Scientist: The binder covers a patch where a helix and neighboring strands meet on translation initiation factor IF-3 from the Microgenomates group.

The target sequence is MTRKNTLTKSYKINNQINVPQLRVIGDEGKQIGILSKDEAVDYALGQGMDLVLIGETAEPPVAKITDYKKFLYQEEKKAKEAKKGQRASGVKEVRVGSPFAAAGDIETRARQTITFLEAGYLVKVVVKFVGRSITHPEFGHRILNQIAEKVAGKGKIDKAAHFEGKFLSMTLSPVK

The starting binder, 70 residues long, is SFPRQLSFAIILYRAVQEEKSPKQRRRAKRAVLRILQRKIQELQAEGGSPAIQQQIATFRELAAQLRASP

The two are predicted to dock like this:
Amino acid sequence: MTRKNTLTKSYKINNQINVPQLRVIGDEGKQIGILSKDEAVDYALGQGMDLVLIGETAEPPVAKITDYKKFLYQEEKKAKEAKKGQRASGVKEVRVGSPFAAAGDIETRARQTITFLEAGYLVKVVVKFVGRSITHPEFGHRILNQIAEKVAGKGKIDKAAHFEGKFLSMTLSPVK
Amino acid sequence: SFPRQLSFAIILYRAVQEEKSPKQRRRAKRAVLRILQRKIQELQAEGGSPAIQQQIATFRELAAQLRASP
């Protein structure tokens, strides 16, 4: 029996990962380093864990060493709690209207994001794609990375960038 | 350019040393020792050039340091 679960993401793991190199992070988020795919898989499996590709479009792609079933459960739980928090007005949204936004607009959105983070809100930052711009997701990732860098010290990534329809979205939480 | 296999060995050695959980550290140590042994066997099959022998010696030293650590 096959079911569709719109809240569950499918991740490439272990030998399903088809990239030569990865930025590898540990189960608790500690950065291990840049390793070849084979080195990273061997290290994860040798510990009785899995290598999970969590940042497929990053440069280099990002993978986490963790128990895959535990990881999926935690991701689903985070998604449900983020959705509930939006209904309780605990999450603010900051929208970048284009993947081609000018530097001044990006700076304005970063300042807006900092203001919300300092007020204690979770912040969902989204980049809207229209028309053929969806064929160039790297521009959206570039914007989100710039915003993440500009808010460093005030916020941390709670949910990595991912597509939700025409929107590339990332969630930030206050530091502390 | 720089031998990639040496860089990975140092990265994984540090990852084991920085693991705070004794159980996880033992698992990580075992995993890295297995990886180093496989790399040594692969290098031995390639031949005996001085560069290959130096890489093997480095991997053996790292493995010895891991075995000696708590």

Colleague: Two binder helices lie across the target's Ile32, Leu35 and Tyr43, with acidic Glu39 and Asp42 alongside. The structures are modeled, so every effect on binding is a prediction too. Each trial alters the parent, the best binder so far.

Scientist: What do A31G and I35S do? The binder's Ala31 rests on target Gly46, and its Ile35 on Asp42 and Tyr43.

Colleague: Predicted binding is much weaker, with no reliable placement on the target. Both replacements remove nonpolar surface, and glycine may also loosen the helix.

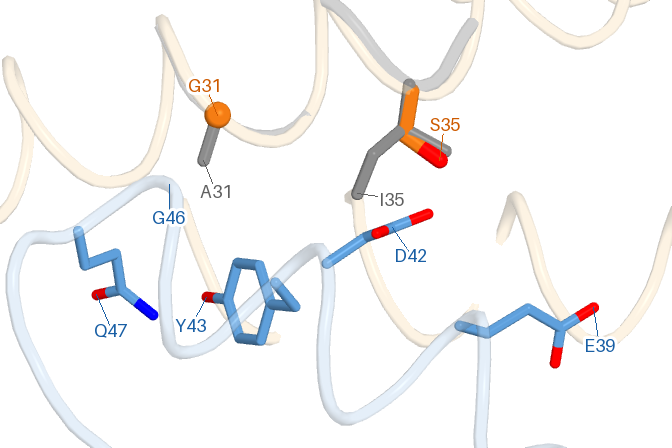
A31G and I35S overlaid on the parent's pose near target Asp42, Tyr43 and Gly46, with old side chains gray, new ones orange and target residues blue. Here and below, any dashes link polar atoms that lie close in one sampled model; the description keeps to bonds found in a majority of the models.

Scientist: And A15Y with I35K? Binder Ala15 touches target Ile32 and Tyr43, the ring Ile35 also meets.

Colleague: That variant is predicted to bind far worse, and its position is uncertain. Tyrosine may crowd the site, while lysine brings charge to a nonpolar contact.

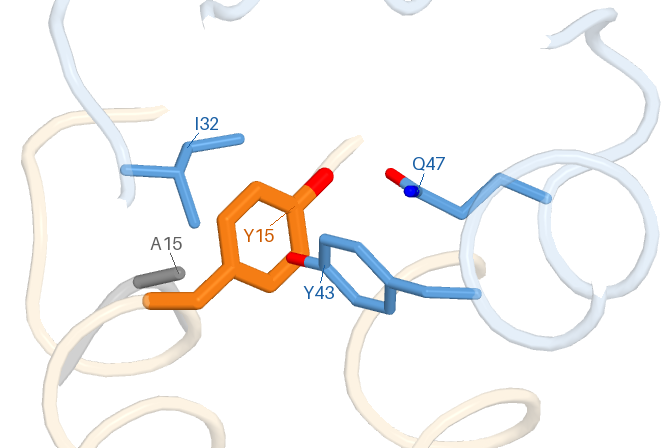
A15Y overlaid on the parent's pose near target Ile32 and Tyr43.

Scientist: How about F8Y and A28V? Binder Phe8 lies against target Glu39, and Ala28 against Tyr43 and Gln47.

Colleague: The pair is predicted to be very harmful, leaving no dependable bound arrangement. Both add bulk, perhaps where there is little room.

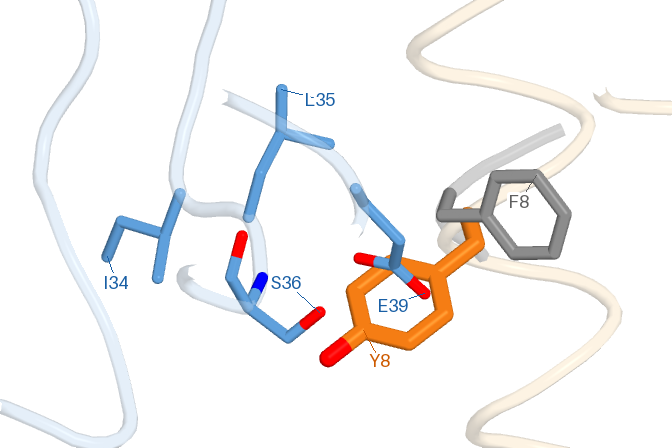
F8Y overlaid on the parent's pose near target Leu35 and Glu39.

Scientist: What about L12H with I35T? Binder Leu12 spans target Leu35 and Tyr43, and Ile35 covers Asp42 and Tyr43.

Colleague: Predicted binding is far weaker, and no clear docking emerges. Polar groups probably make poor substitutes for the hydrocarbon around that ring.

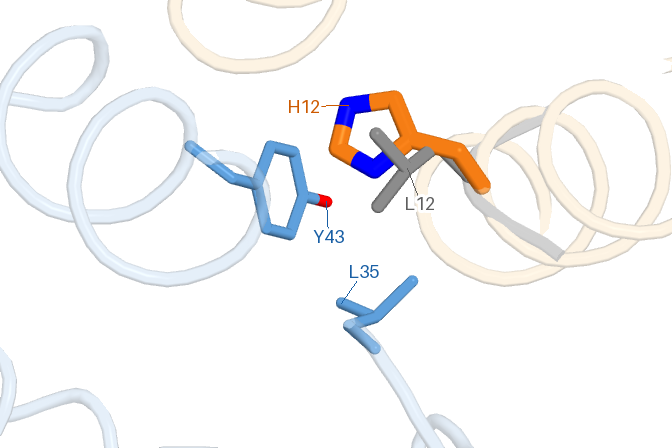
L12H overlaid on the parent's pose near target Leu35 and Tyr43.

Scientist: Take R4E and E46Q. Binder Arg4 grazes target Gln21, Ile34, Leu35 and Ser36, while Glu46 has no lasting contact.

Colleague: They are predicted to be harmless, with binding about unchanged, and the parent stays. Binder Glu4 only brushes Gln21, Gln46 remains free, and Phe8 gains contact with target Ile34, Leu35 and Ser36. Both altered positions seem peripheral.

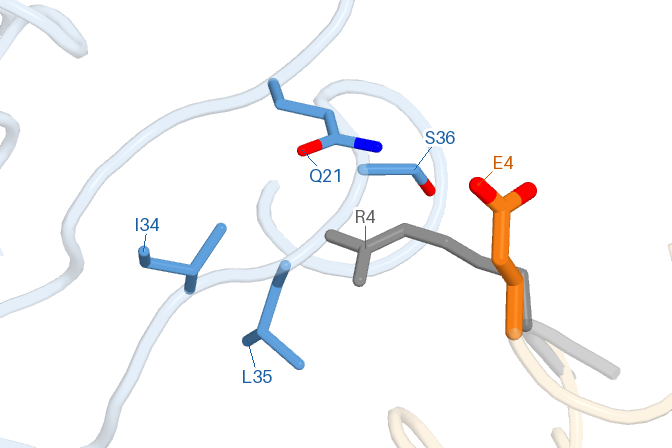
R4E near target Gln21, Ile34, Leu35 and Ser36.

Scientist: What of I11T with I35V? Binder Ile11 sits on target Ile32 and Leu35, and Ile35 on Asp42 and Tyr43.

Colleague: The result is predicted to bind much worse, without a trustworthy placement. Trimming a nonpolar contact on each helix may leave too little buried surface.

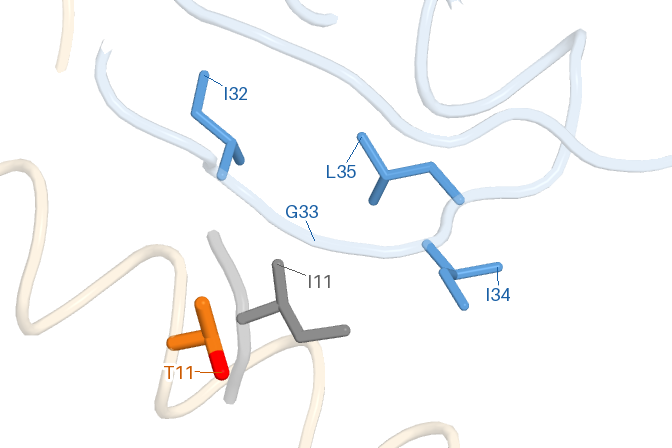
I11T near target Ile32 and Leu35.

Scientist: And A15L with A28L? Both binder alanines touch target Tyr43, with Ala15 also meeting Ile32 and Ala28 meeting Gln47.

Colleague: Predicted binding is much weaker, and the binder finds no definite seat. Leucine is nonpolar, but its size may hold the helices off the target.

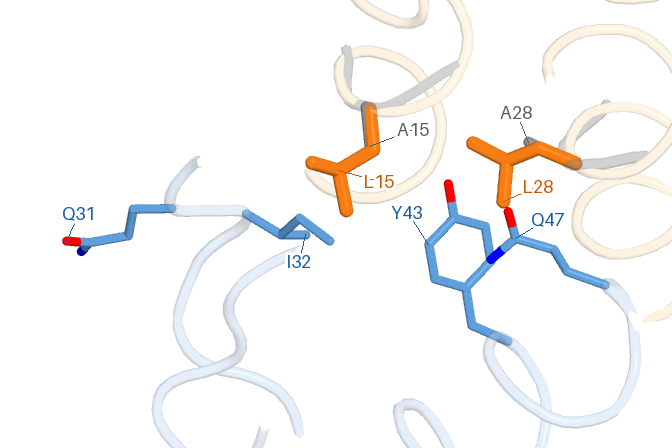
A15L and A28L overlaid on the parent's pose near target Ile32, Tyr43 and Gln47.

Scientist: What happens with R27I and V32E? Binder Arg27 skims target Gly46 and Gln47, and Val32 presses on Tyr43.

Colleague: Together they are predicted to be very harmful, with the docking unresolved. Burying glutamate's charge against the ring is a plausible cause, though R27I may contribute.

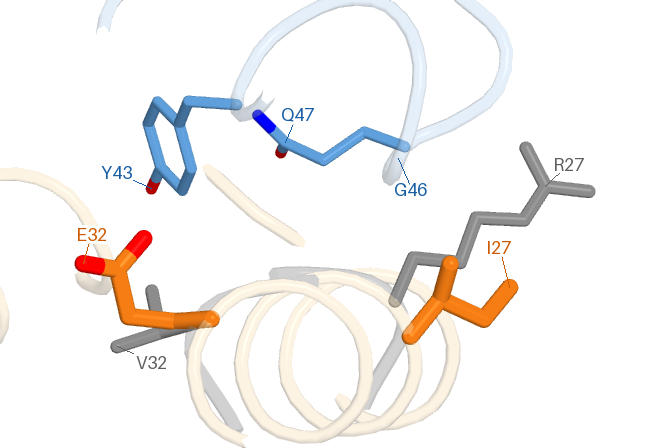
R27I and V32E overlaid on the parent's pose near target Tyr43, Gly46 and Gln47.

Scientist: Consider R34D and R38H. Binder Arg34 brushes target Gly46, and Arg38 forms a salt bridge with Asp42.

Colleague: This variant is predicted to bind far worse and has no convincing placement. Histidine is short and mostly neutral, so it probably loses the bridge, while aspartate adds negative charge near an acidic surface.

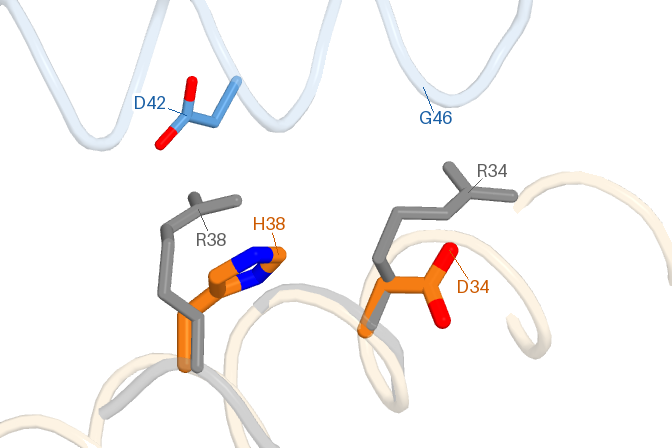
R34D and R38H overlaid on the parent's pose near target Asp42 and Gly46.

Scientist: How do Q5S and R38K fare? Binder Gln5 makes no stable contact, and Arg38 pairs with target Asp42.

Colleague: Predicted binding is stronger, and both replacements enter the parent. Ser5 stays free, and Lys38 keeps the salt bridge, as a long, positive side chain can. The contacts don't explain the gain or show which replacement supplies it.

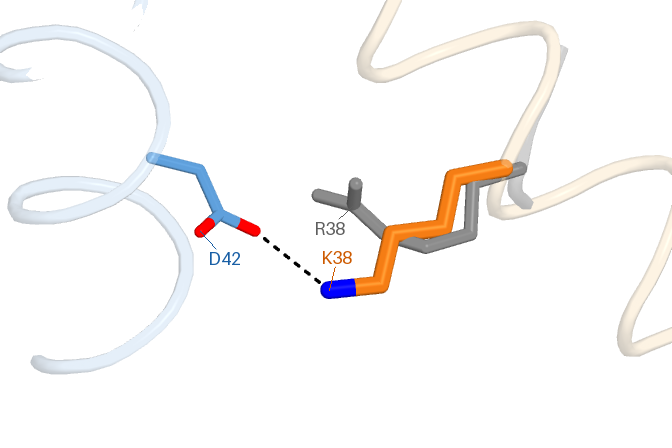
R38K near target Asp42.

Scientist: What about F8G, where the binder's ring lies on target Glu39?

Colleague: It is predicted to be helpful and is carried forward. Gly8 only grazes target Leu35 and Glu39, but the binder's Lys39 now settles against Glu39. Removing the ring may give this acid room for a more suitable partner.

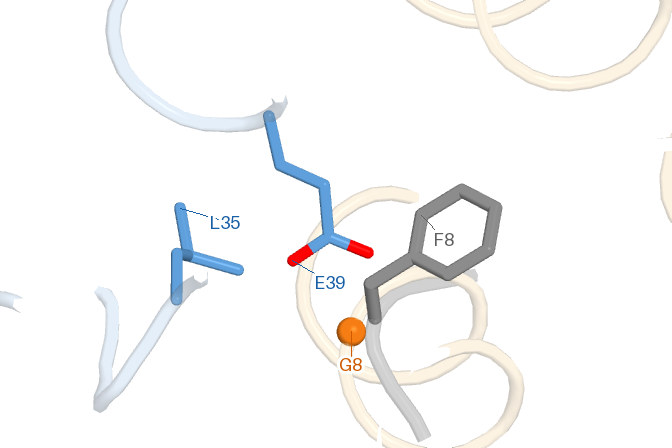
F8G near target Leu35 and Glu39.

Scientist: And I11Y with I35M? Binder Ile11 covers target Ile32 and Leu35, while Ile35 covers Asp42 and Tyr43.

Colleague: Predicted binding is far weaker. Tyr11 shifts to target Gly33 and Ile34, and Met35 adds Glu39 to its contacts. Binder Ala15 gains packing against Ile32, but Glu18 loses its packing against target Lys30. The larger ring may displace the first helix.

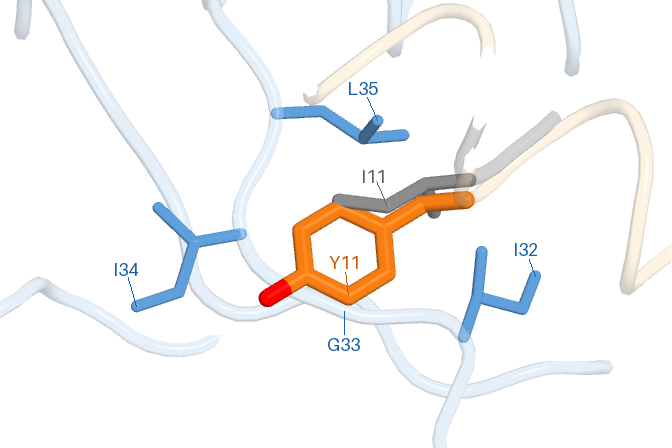
I11Y near target Ile32, Gly33, Ile34 and Leu35.

Scientist: What do E18D and I35V do? Binder Glu18 has a salt bridge with target Lys30, and Ile35 meets Asp42 and Tyr43.

Colleague: The variant is predicted to bind worse. Asp18 holds no steady contact, and Val35 keeps Asp42 but loses Tyr43. Each is one carbon shorter, apparently too short to reach.

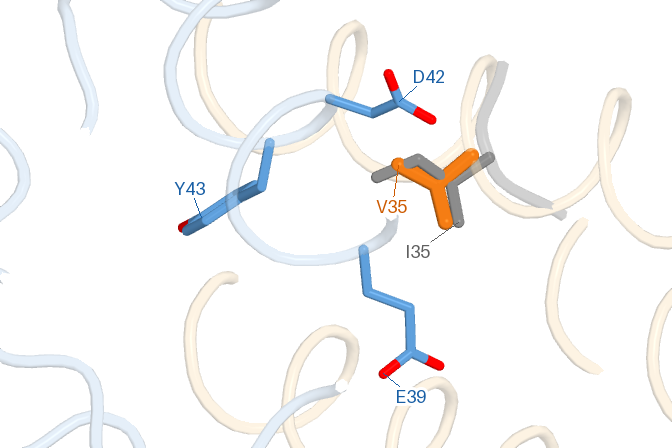
I35V near target Asp42 and Tyr43.

Scientist: How about A15G with I35M? Binder Ala15 now lightly touches target Ile32 and Tyr43, and Ile35 rests on Asp42 and Tyr43.

Colleague: They are predicted to be very harmful. Gly15 only skims target Lys30. Met35 again extends to target Glu39, and binder Lys39 loses its packing there. Methionine may intrude on that contact, and glycine may destabilize the helix.

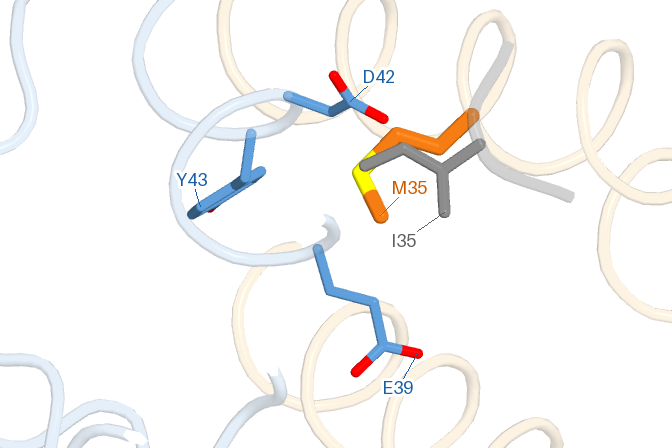
I35M near target Glu39, Asp42 and Tyr43.

Scientist: Take R4Y and I11T. Binder Arg4 brushes target Gln21 and Glu39, and Ile11 lies on Ile32 and Leu35.

Colleague: Predicted binding is weaker, although Tyr4 packs against Glu39 and Thr11 keeps both partners and adds Gly33. More contacts need not help: threonine puts a hydroxyl on a nonpolar patch, and tyrosine removes a positive charge near an acid.

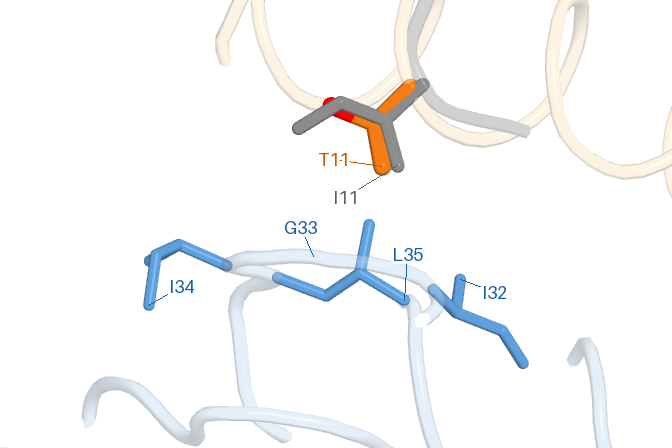
I11T near target Ile32, Gly33 and Leu35.

Scientist: And A9I with L12Y? Binder Ala9 grazes target Glu39, while Leu12 sits against Leu35 and Tyr43.

Colleague: That design is predicted to bind much worse, with no secure placement. Both side chains grow, possibly overfilling a closely fitted surface.

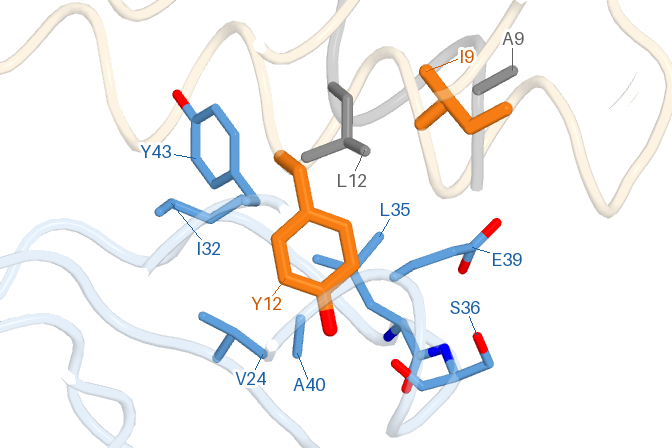
A9I and L12Y overlaid on the parent's pose near target Leu35, Glu39 and Tyr43.

Scientist: What about P3A and Q24K? Binder Pro3 has no persistent contact, and Gln24 just reaches target Gln47 and Met49.

Colleague: The pair is predicted to be helpful and joins the parent. Lys24 forms a salt bridge with target Glu28, a plausible source of the gain. Ala3 makes no steady contact, though it could affect the start of the helix.

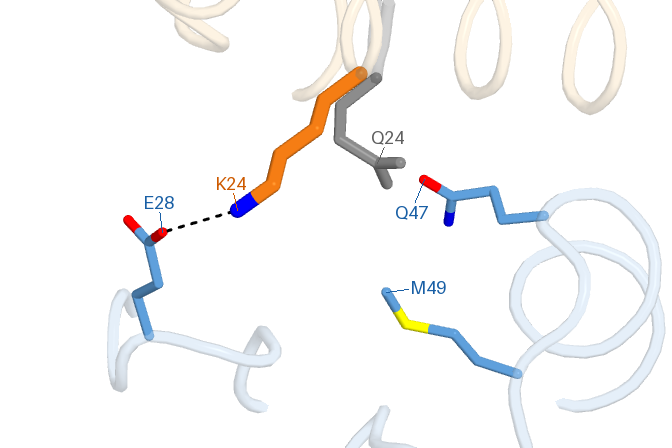
Q24K near target Glu28, Gln47 and Met49.

Scientist: How do G8K and V32I fare? Binder Gly8 skims target Leu35 and Glu39, and Val32 leans on Tyr43.

Colleague: Predicted binding is much weaker. Lys8 lies against target Leu35, Ser36 and Glu39, and binder Ala15 gains packing on target Ile32. However, binder Lys39 loses its packing on Glu39, and the new isoleucine hardly reaches Tyr43. Added bulk at either position may upset the fit.

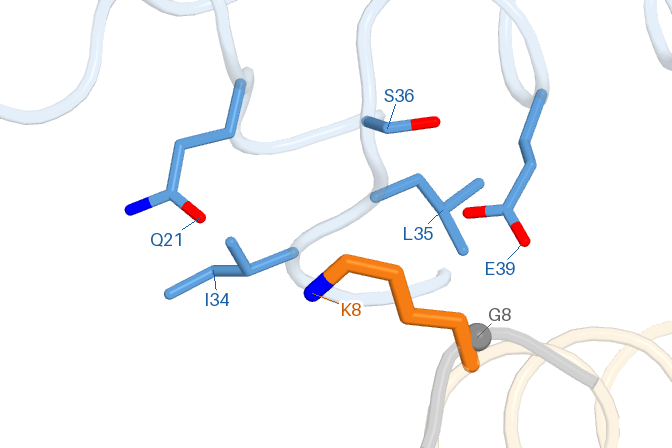
G8K near target Leu35, Ser36 and Glu39.

Scientist: Which design is best overall?

Colleague: The one carrying P3A, Q5S, F8G, Q24K and R38K. It is predicted to bind far better than the start, with a confidently modeled interface.

Its sequence is SFARSLSGAIILYRAVQEEKSPKKRRRAKRAVLRILQKKIQELQAEGGSPAIQQQIATFRELAAQLRASP

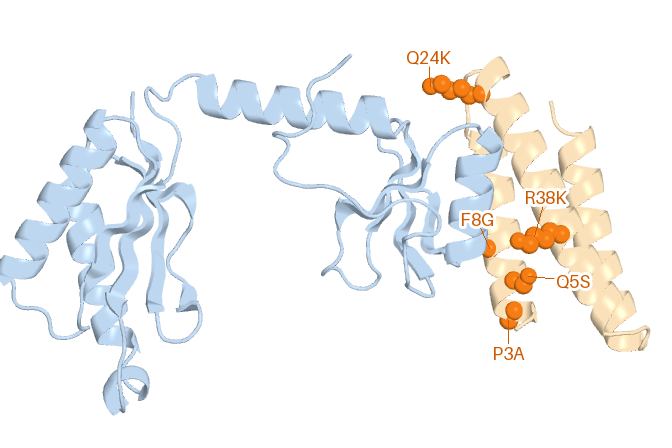
The final complex, with the target pale blue, the binder pale orange and side chains that differ from the start as orange spheres.

Scientist: So what does this target want from a binder?

Colleague: The predictions favor a closely fitted nonpolar center. Binder Ile11 and Leu12 cover the target's Ile32 and Leu35, while Leu12, Ala28, Ala31, Val32 and Ile35 surround its Tyr43. Around that center they favor long, complementary charged side chains: binder Glu18 for target Lys30, and binder Lys24, Lys38 and Lys39 for target Glu28, Asp42 and Glu39, respectively.

They also favor small residues, with glycine at binder position 8 and alanine at 15, 28 and 31. They disfavor bulk or polarity in the center, shortened salt-bridge partners, and replacing binder Ile35. Only F8G is tested alone, so the other preferences are inferred from paired replacements.